Biochemist: Let's work through a designed two-helix minibinder against immunity protein 10 from Alloalcanivorax, changing it step by step and comparing each mutant with the best design so far, the incumbent.
The target sequence, possibly one domain of the protein, is MNATRVTFHARSVVLDHPEGFCYLLGFADDPENPERYLVLQRDFEALEAVEEAPGYYLEWCDPEHGGWGGVDTVTQTADALTLTFEAAVGEMLGLRCLTITFDAGGVDDATLSARLERMFRDCGVRLSLL
The starting binder, our first incumbent, is STPWELYLQYKSIKVVFERQLSLYRKFMEEQPDPDRARRVAERMLSLFEGMERALESLRSEELKEFVRELLREVRAAIEEVRRAL

Predicted starting complex, target first:
């Protein structure tokens, strides 16, 4: 099974955790009827409660195919975010490479960069951020 | 709230709860540590009581009931730890 390269434009980008339950990043093509979406989540305190490094939750388009970890690289540019996946996870998702584009001004670059760094800290993900 | 935003709120609650419950069971059963199990359960309770205070802003009765059920389970977990020596 060959994993594919997918690009979608996110009309919704959710980065807000001011009093939330976890670190959360959500990208969806259409917030009224999402068909392409990515969810990333990470527990605030899992690092302190366990000896093992905490993971991040990853969900691509299908609640039944959510899982823990599996991102290989993350590259941020001013108008886009590109993720690649470890081979086993990429095969399971049918996804080798995901590019998410967004309207300029719709996402604050420094905020997204800080949130990505926090989401993937100590998880072996290679980050190239703004 | 949009359907996407409601979905994200639901997922954040569900994923956090399931992760913390797994840690609770680890510290009660696999690597017994009642103090850590209690701290995990108390953290969950604090998080979900914050959600309970915000229940009026939730537009879905199903989501409200989901939160109430999670709170009941967390309170039971705390009581279980109190019975353990």
How does it sit?

Structural biologist: Mostly through its first helix. The binder's Trp4 fills a pocket lined by the target's Phe27, Pro31, Pro34 and Tyr37, and hydrogen-bonds to Ser12. Further along, Tyr7 and Lys11 meet the target's Glu59, Val15 lies against Gln41, Tyr57 and Trp68, and Arg19 rests on Trp68. From the second helix, Leu47 and Met51 reach the target's Phe21, while Arg43 pairs with Asp43 and Glu45. Remember that the structures, and every gain, loss or null result we discuss, are computed estimates, not measurements.

Biochemist: Take P3E/I13V/M51D. Pro3 touches the target's Glu32, while Ile13 and Met51 both touch Phe21. Does this mutant weaken the interaction?

Structural biologist: No, the predicted interaction is essentially unaffected, so the incumbent stays. Glu3 keeps Glu32 and adds a backbone hydrogen bond with Pro31. Val13 still reaches Phe21, but Asp51 touches nothing. A gain at one end may offset the loss at the other, though the bundle can't prove it.

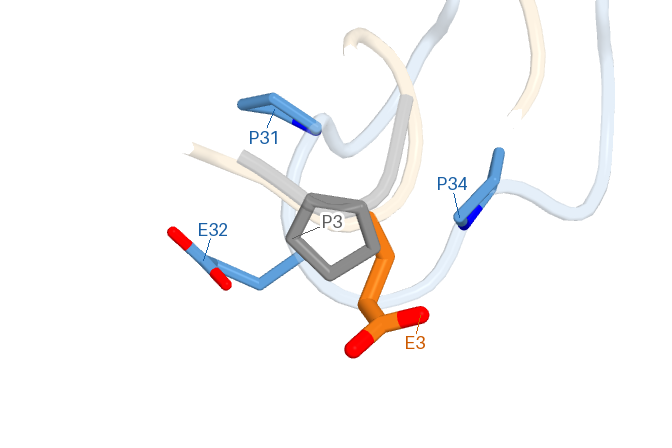
Close-up of P3E, with the old side chain in gray, the new one in orange and the target's Pro31, Glu32 and Pro34 in blue. In every panel, a dashed line is a polar contact in that particular model; the text counts only contacts that most of the models share.

Biochemist: Now W4Y/Y7F/S12L. Trp4 sits in that pocket, Tyr7 touches Tyr37 and hydrogen-bonds to Glu59, and Ser12 only grazes Phe21, Cys22 and Gln41. Is it an upgrade over the incumbent?

Structural biologist: No, it's predicted to be a sideways move, and the incumbent stays. Tyr4 keeps most of the pocket and hydrogen-bonds to the backbone of the target's Phe27 and Leu38, but loses Ser12. Phe7 keeps Tyr37 and gives up Glu59. Leu12 spreads over His17, Phe21, Cys22 and Leu24. Keeping an aromatic ring at both 4 and 7 probably preserves much of the fit.

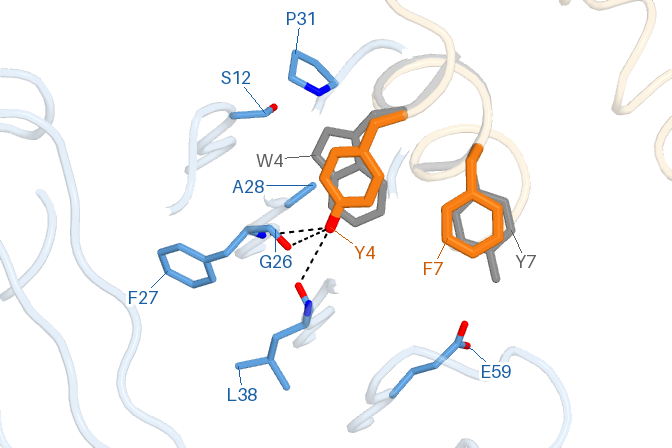
Close-up of W4Y and Y7F, with the target's Ser12, Gly26, Phe27, Ala28, Pro31, Leu38 and Glu59.

Biochemist: R19L changes a single residue, the arginine resting on the target's Trp68. Which direction does binding go?

Structural biologist: No directional change is predicted, and the incumbent stays. Leu19 still rests on Trp68. Arg19 makes no salt bridge in this starting pose, so removing its charge probably costs little here.

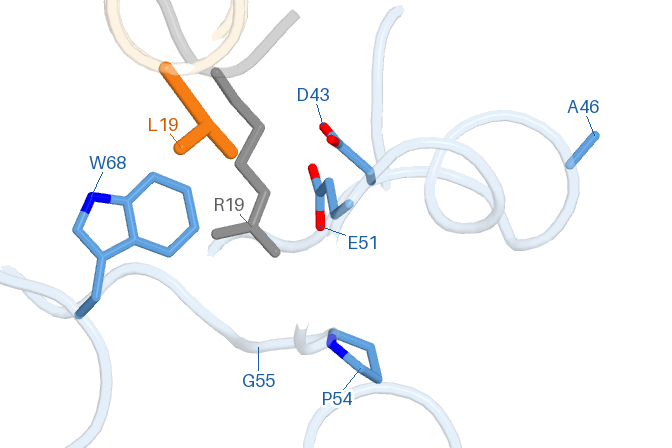
Close-up of R19L, with the target's Asp43, Ala46, Glu51, Pro54, Gly55 and Trp68.

Biochemist: R19I/R43D/M51L alters that same arginine, plus Arg43, which pairs with the target's Asp43 and Glu45, and Met51, which touches Phe21. Tighter or looser?

Structural biologist: Looser, by prediction, so the incumbent stays. Ile19 reaches Asp43, Pro54 and Trp68, and Leu51 keeps Phe21, but the binder's new Asp43 has no steady contact. Swapping a positive charge for a negative one beside target acids is the likeliest cost, though the mutations weren't separated.

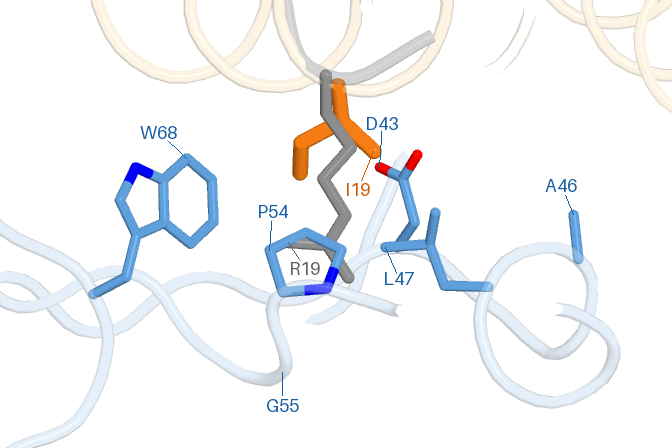
Close-up of R19I, with the target's Asp43, Ala46, Leu47, Pro54, Gly55 and Trp68.

Biochemist: Next, W4I/K11W/F27Q. Trp4 fills its pocket, Lys11 bonds to Tyr57 and pairs with Glu59, and the binder's own Phe27 grazes Ala49 and Val50. Does this mutant bind more tightly than the incumbent?

Structural biologist: No, far less tightly in the prediction, and the incumbent stays. The model can't place the binder with any confidence, so there are no new contacts to interpret. Losing Trp4's large aromatic surface and Lys11's charge together may be responsible, but we can't divide the blame.

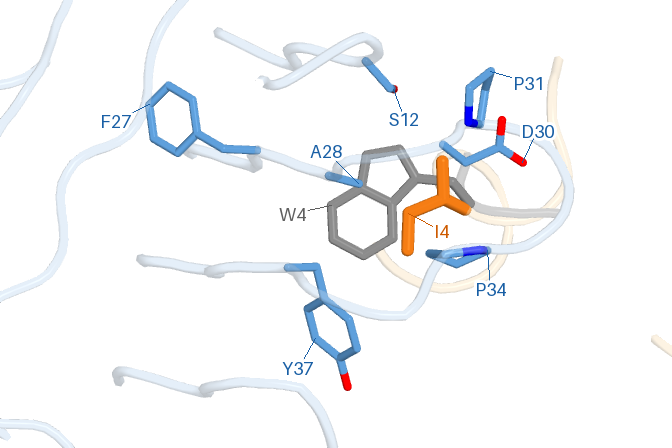
Close-up of W4I, with the target's Ser12, Phe27, Ala28, Asp30, Pro31, Pro34 and Tyr37.

Biochemist: Consider V15Y/K26Y/E30R. Val15 lies on Gln41, Tyr57 and Trp68, Lys26 grazes Glu52, and Glu30 touches nothing. Does this weaken the interaction?

Structural biologist: No, the interaction is predicted to tighten by a large margin, and this mutant becomes the incumbent. Tyr15 leaves Tyr57 but reaches Cys22, Arg42 and Asp43, hydrogen-bonding to Asp43. Arg19 now pairs with Asp43 too, and Tyr26 touches Glu51. Arg30 still touches nothing. Tyrosine's added size and polarity plausibly help at 15, but this bundle alone doesn't show it.

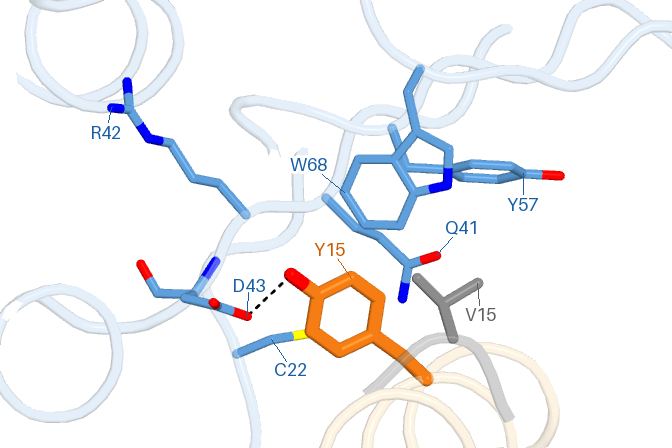
Close-up of V15Y, with the target's Cys22, Gln41, Arg42, Asp43, Tyr57 and Trp68.

Biochemist: Then Y15V on its own is informative, since it removes those Asp43 bonds and keeps Tyr26 and Arg30. Is it an upgrade over the new incumbent?

Structural biologist: No, it's a predicted downgrade, so Tyr15 stays. Val15 returns to Gln41, Tyr57 and Trp68, and Lys11 regains Tyr57. The lost hydrogen bonds to Asp43 probably matter more, so tyrosine itself appears to help in this background.

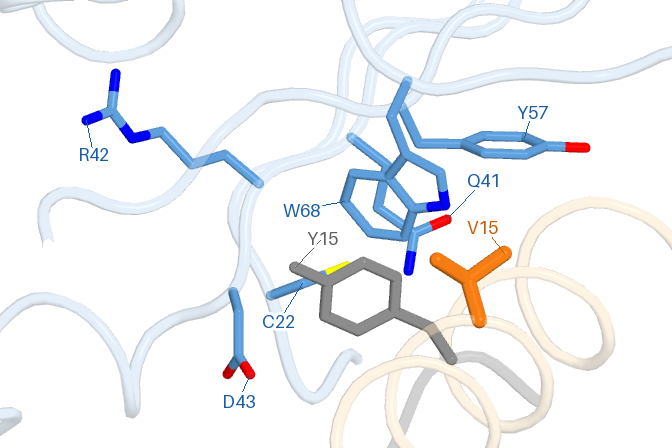
Close-up of Y15V, with the target's Cys22, Gln41, Arg42, Asp43, Tyr57 and Trp68.

Biochemist: R19Q: in this incumbent, Arg19 pairs with the target's Asp43 and Glu51 and also covers Pro54 and Trp68. Which way does binding move?

Structural biologist: Sharply downward, by prediction, and the incumbent stays. Gln19 only grazes Asp43, Pro54 and Trp68. Being neutral, it can't replace the salt bridges. R19L was harmless in the starting design, where no such bridge existed to lose.

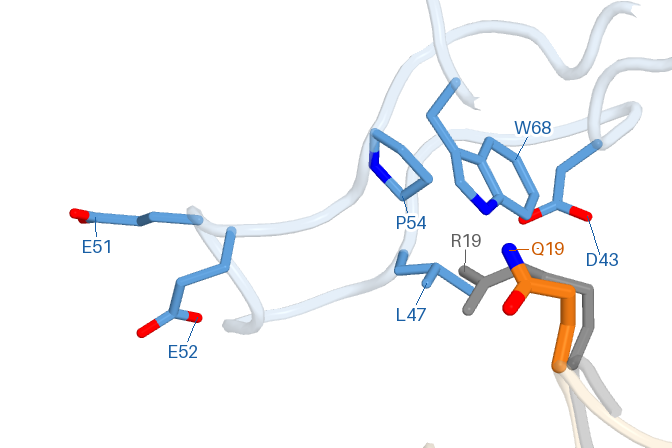
Close-up of R19Q, with the target's Asp43, Leu47, Glu51, Glu52, Pro54 and Trp68.

Biochemist: P3D changes only Pro3, which touches the target's Glu32. Tighter or looser?

Structural biologist: Much looser in the prediction, so the incumbent stays. Asp3 merely grazes Pro31, and Tyr7 loses a hydrogen bond to Tyr37. Repulsion from Glu32 may contribute, yet Glu3 was tolerated in an earlier bundle, so the contacts don't fully explain so large a drop.

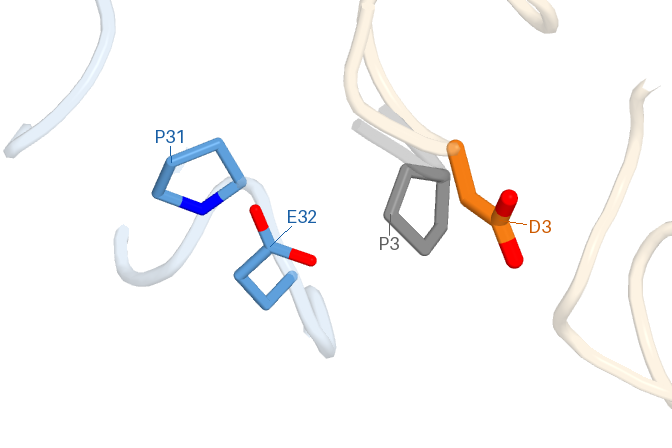
Close-up of P3D, with the target's Pro31 and Glu32.

Biochemist: What about Q9N/R19W/R36Q? Gln9 grazes the target's Glu19, Arg19 holds its salt bridges, and Arg36 grazes Val50. Does the mutant bind more tightly than the incumbent?

Structural biologist: No, it's predicted to bind far less tightly, and the incumbent stays. Asn9 hydrogen-bonds to His17, and Gln36 touches Ala49. Trp19 hydrogen-bonds to Asp43 and covers Ala53 and Trp68, but it carries no positive charge to balance the nearby acids. That is the likeliest cost, though the mutations came together.

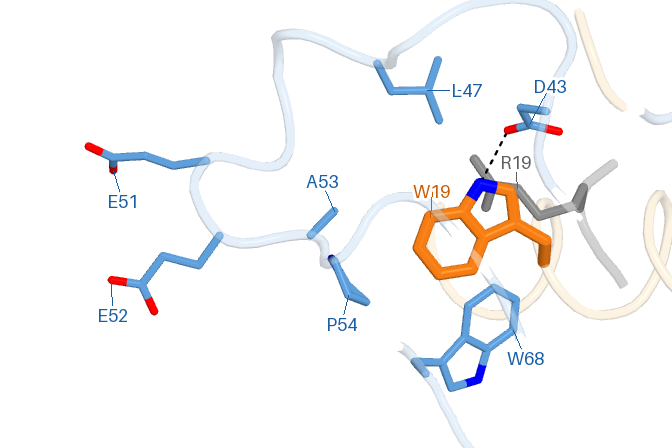
Close-up of R19W, with the target's Asp43, Leu47, Glu51, Glu52, Ala53, Pro54 and Trp68.

Biochemist: T2L/P3G/L23E, then. Thr2 touches Pro31 and Glu32, Pro3 touches Glu32, and Leu23 touches Leu47 and Glu51. Does it weaken the interaction?

Structural biologist: Yes, it's predicted to weaken it, and the incumbent stays. Leu2 and Gly3 only graze the target. Glu23 hydrogen-bonds to the backbone of Glu48 and Ala49, but its negative charge sits close to that of Glu48, which may undercut the benefit.

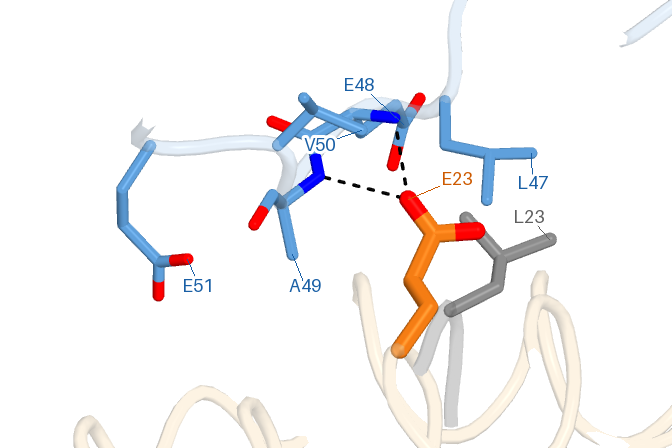
Close-up of L23E, with the target's Leu47, Glu48, Ala49, Val50 and Glu51.

Biochemist: With V16I/Y26W/R36Y, Val16 starts on the target's Phe21, Tyr26 on Glu51, and Arg36 barely at Val50. Is it an upgrade?

Structural biologist: No, a downgrade in the prediction, so the incumbent stays. Ile16 keeps Phe21 and adds Cys22, while Trp26 and Tyr36 have no steady contact. Losing Tyr26's touch on Glu51 is the only visible cost, and it may not be the whole explanation.

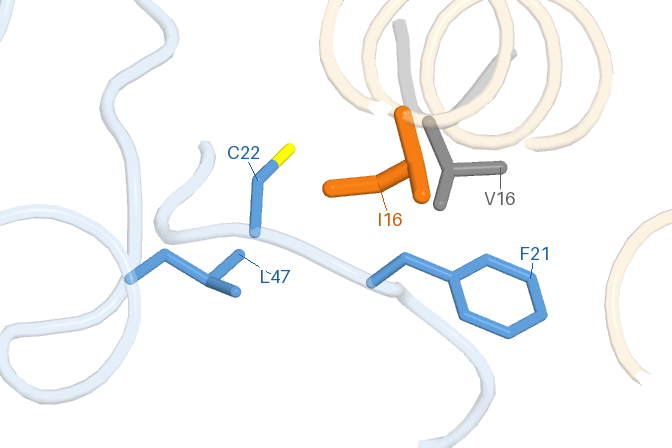
Close-up of V16I, with the target's Phe21, Cys22 and Leu47.

Biochemist: P3L/Y7S/S12T replaces Pro3 on Glu32, Tyr7 with its hydrogen bonds to Tyr37 and Glu59, and Ser12, which grazes Phe21, Leu24 and Gln41. What direction do you expect?

Structural biologist: Downward, and the predicted fall is large; the incumbent stays. Thr12 gains Cys22 and a hydrogen bond to Gln41, but Leu3 only grazes the target and Ser7 touches nothing. Serine is probably too small to replace tyrosine's ring, whereas phenylalanine, which keeps the ring, sat in a neutral bundle.

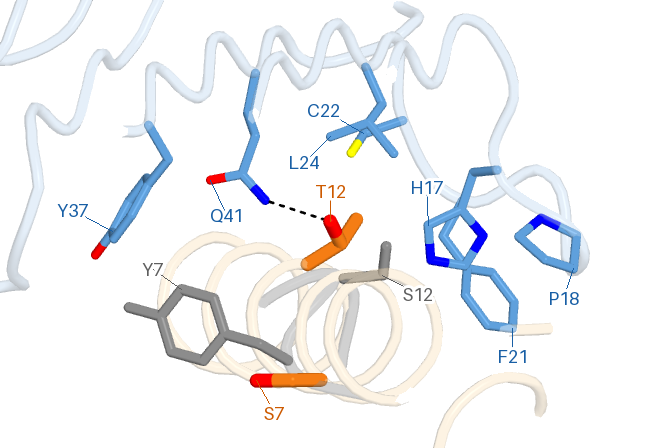
Close-up of S12T and Y7S, with the target's His17, Pro18, Phe21, Cys22, Leu24, Tyr37 and Gln41.

Biochemist: I13Y/Y15H/V16T changes Ile13, which grazes the target's Phe21, Tyr15 with its Asp43 bonds, and Val16, also on Phe21. Tighter or looser?

Structural biologist: Far looser, by prediction, so the incumbent stays. Tyr13 settles on Phe21, but His15 turns to Tyr57 and abandons Asp43, while Thr16 trades Phe21 for a hydrogen bond to Gln41. Losing the Asp43 bonds is a plausible cause, consistent with Y15V, but the bundle leaves it open.

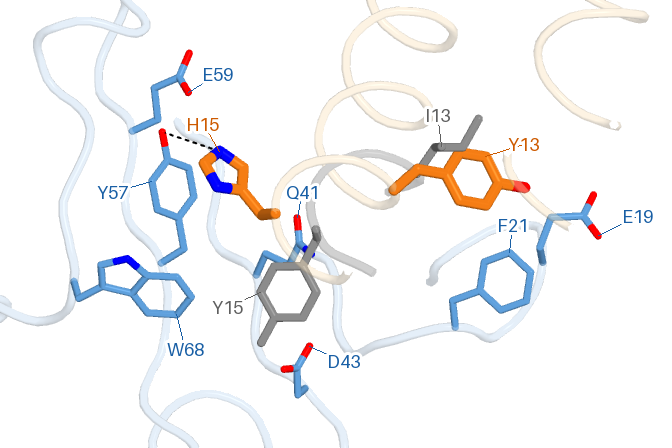
Close-up of Y15H and I13Y, with the target's Glu19, Phe21, Gln41, Asp43, Tyr57, Glu59 and Trp68.

Biochemist: Y7Q/K11L/R19E affects Tyr7 at Tyr37 and Glu59, Lys11 with its salt bridge to Glu59, and Arg19 with its bridges to Asp43 and Glu51. Does this one bind more tightly than the incumbent?

Structural biologist: No, far less tightly in the prediction, and the incumbent stays. The whole pose shifts. Gln7 and Leu11 only graze the target, and Glu19 puts a negative charge against Asp43. Losing favorable charge pairs and adding a repulsive one fits the result, without showing which mutation dominates.

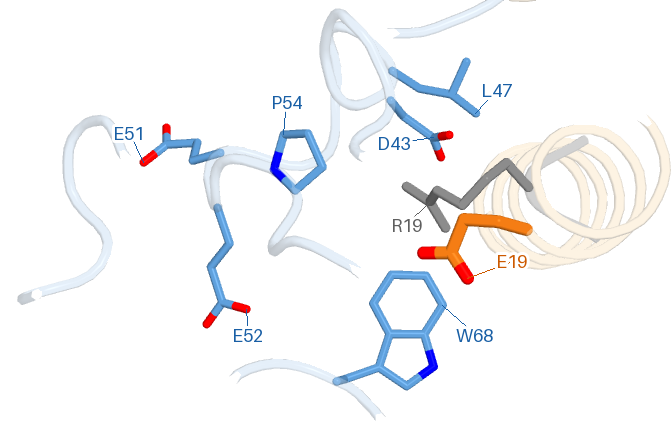
Close-up of R19E, with the target's Asp43, Leu47, Glu51, Glu52, Pro54 and Trp68.

Biochemist: S12D is a single mutation at the serine that grazes Phe21, Leu24 and Gln41. Does it weaken the interaction?

Structural biologist: No, the interaction is predicted to tighten plainly, and S12D joins the incumbent. Asp12 touches His17, Gly20 and Phe21, and its side chain hydrogen-bonds to the backbone of Phe21. A short, polar acid probably suits this loop because it can bond to exposed backbone.

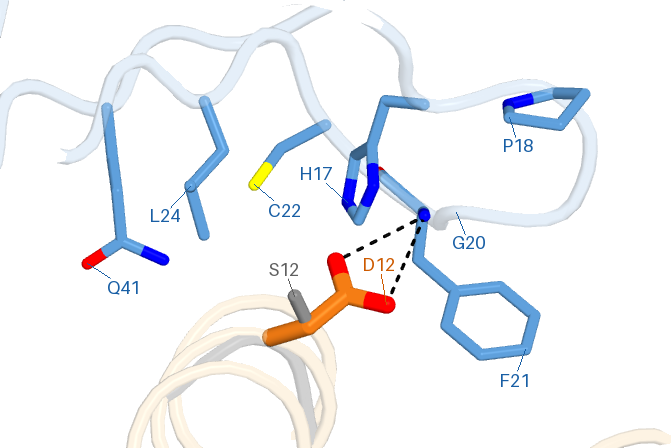
Close-up of S12D, with the target's His17, Pro18, Gly20, Phe21, Cys22, Leu24 and Gln41.

Biochemist: On top of that, Q9M/Y15V/V16P. Gln9 has no steady contact, Tyr15 holds Asp43, and Val16 touches Phe21. Is it an upgrade over the incumbent?

Structural biologist: Yes, a plain upgrade by prediction, and all three mutations are carried forward. Met9 covers the target's Pro18 and Glu19, Pro16 touches Phe21 and Cys22, and Val15 returns to Gln41, Tyr57 and Trp68 as Lys11 regains Tyr57. Since Y15V alone looked worse earlier, the gain probably depends on its partners or the Asp12 background, perhaps through Met9's added greasy contact.

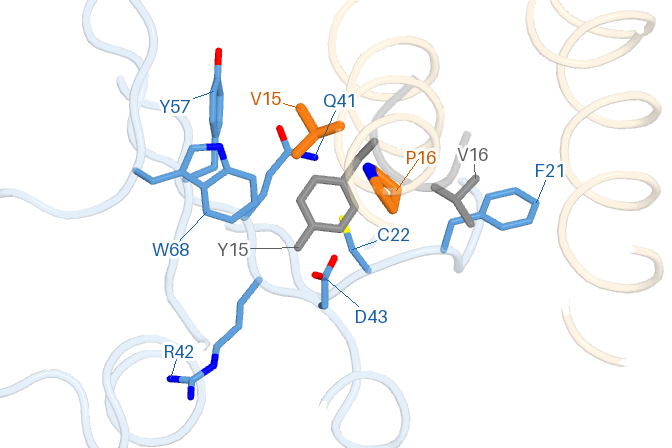
Close-up of Y15V and V16P, with the target's Phe21, Cys22, Gln41, Arg42, Asp43, Tyr57 and Trp68.

Biochemist: So where does that leave the design?

Structural biologist: This last mutant is the overall best, predicted to bind far better than the start, with a confident modelled pose. It differs from the start by Q9M, S12D, V16P, K26Y and E30R, with valine back at 15.
The final binder is STPWELYLMYKDIKVPFERQLSLYRYFMERQPDPDRARRVAERMLSLFEGMERALESLRSEELKEFVRELLREVRAAIEEVRRAL

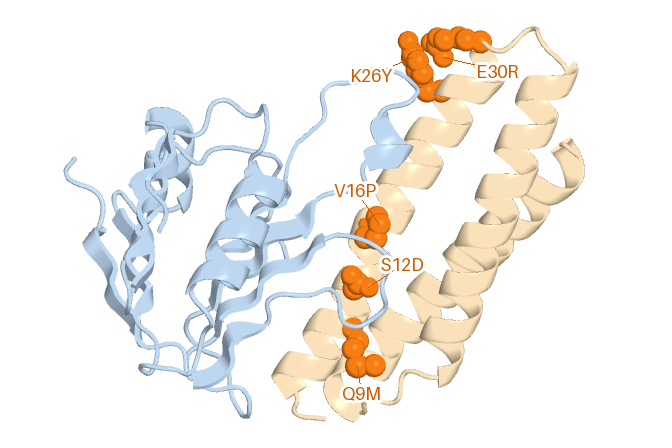
The whole final complex, with the target in pale blue, the binder in pale orange and the side chains that differ from the start shown as orange spheres.

Biochemist: What does this target want from a binder?

Structural biologist: The predictions favor a large aromatic at 4 for the pocket around the target's Phe27, Pro31 and Tyr37, and an aromatic ring at 7 beside Tyr37. They favor lysine at 11, facing Glu59, though its replacements were only tried in bundles. Position 12 has the clearest single-mutation gain: aspartate, bonding to the backbone of the loop around Phe21. At 19, arginine matters once it pairs with Asp43; glutamine alone is costly there, and tryptophan and glutamate both fall in losing bundles.

Around Phe21, the final design uses greasy contacts from 13, 16, 47 and 51, but the evidence on individual choices is thin. Met9 and Pro16 arrived together, so neither can claim the credit, and proline within a helix deserves caution. Position 15 depends on context: tyrosine beats valine in one background, yet valine belongs to the best design.

As for what to avoid, the predictions disfavor aspartate at 3, small or merely polar residues at 7, and the loss of positive charge at 19 once its salt bridge has formed. More tentatively, they warn against negative charge at 23 or 43, close to the target's own acids.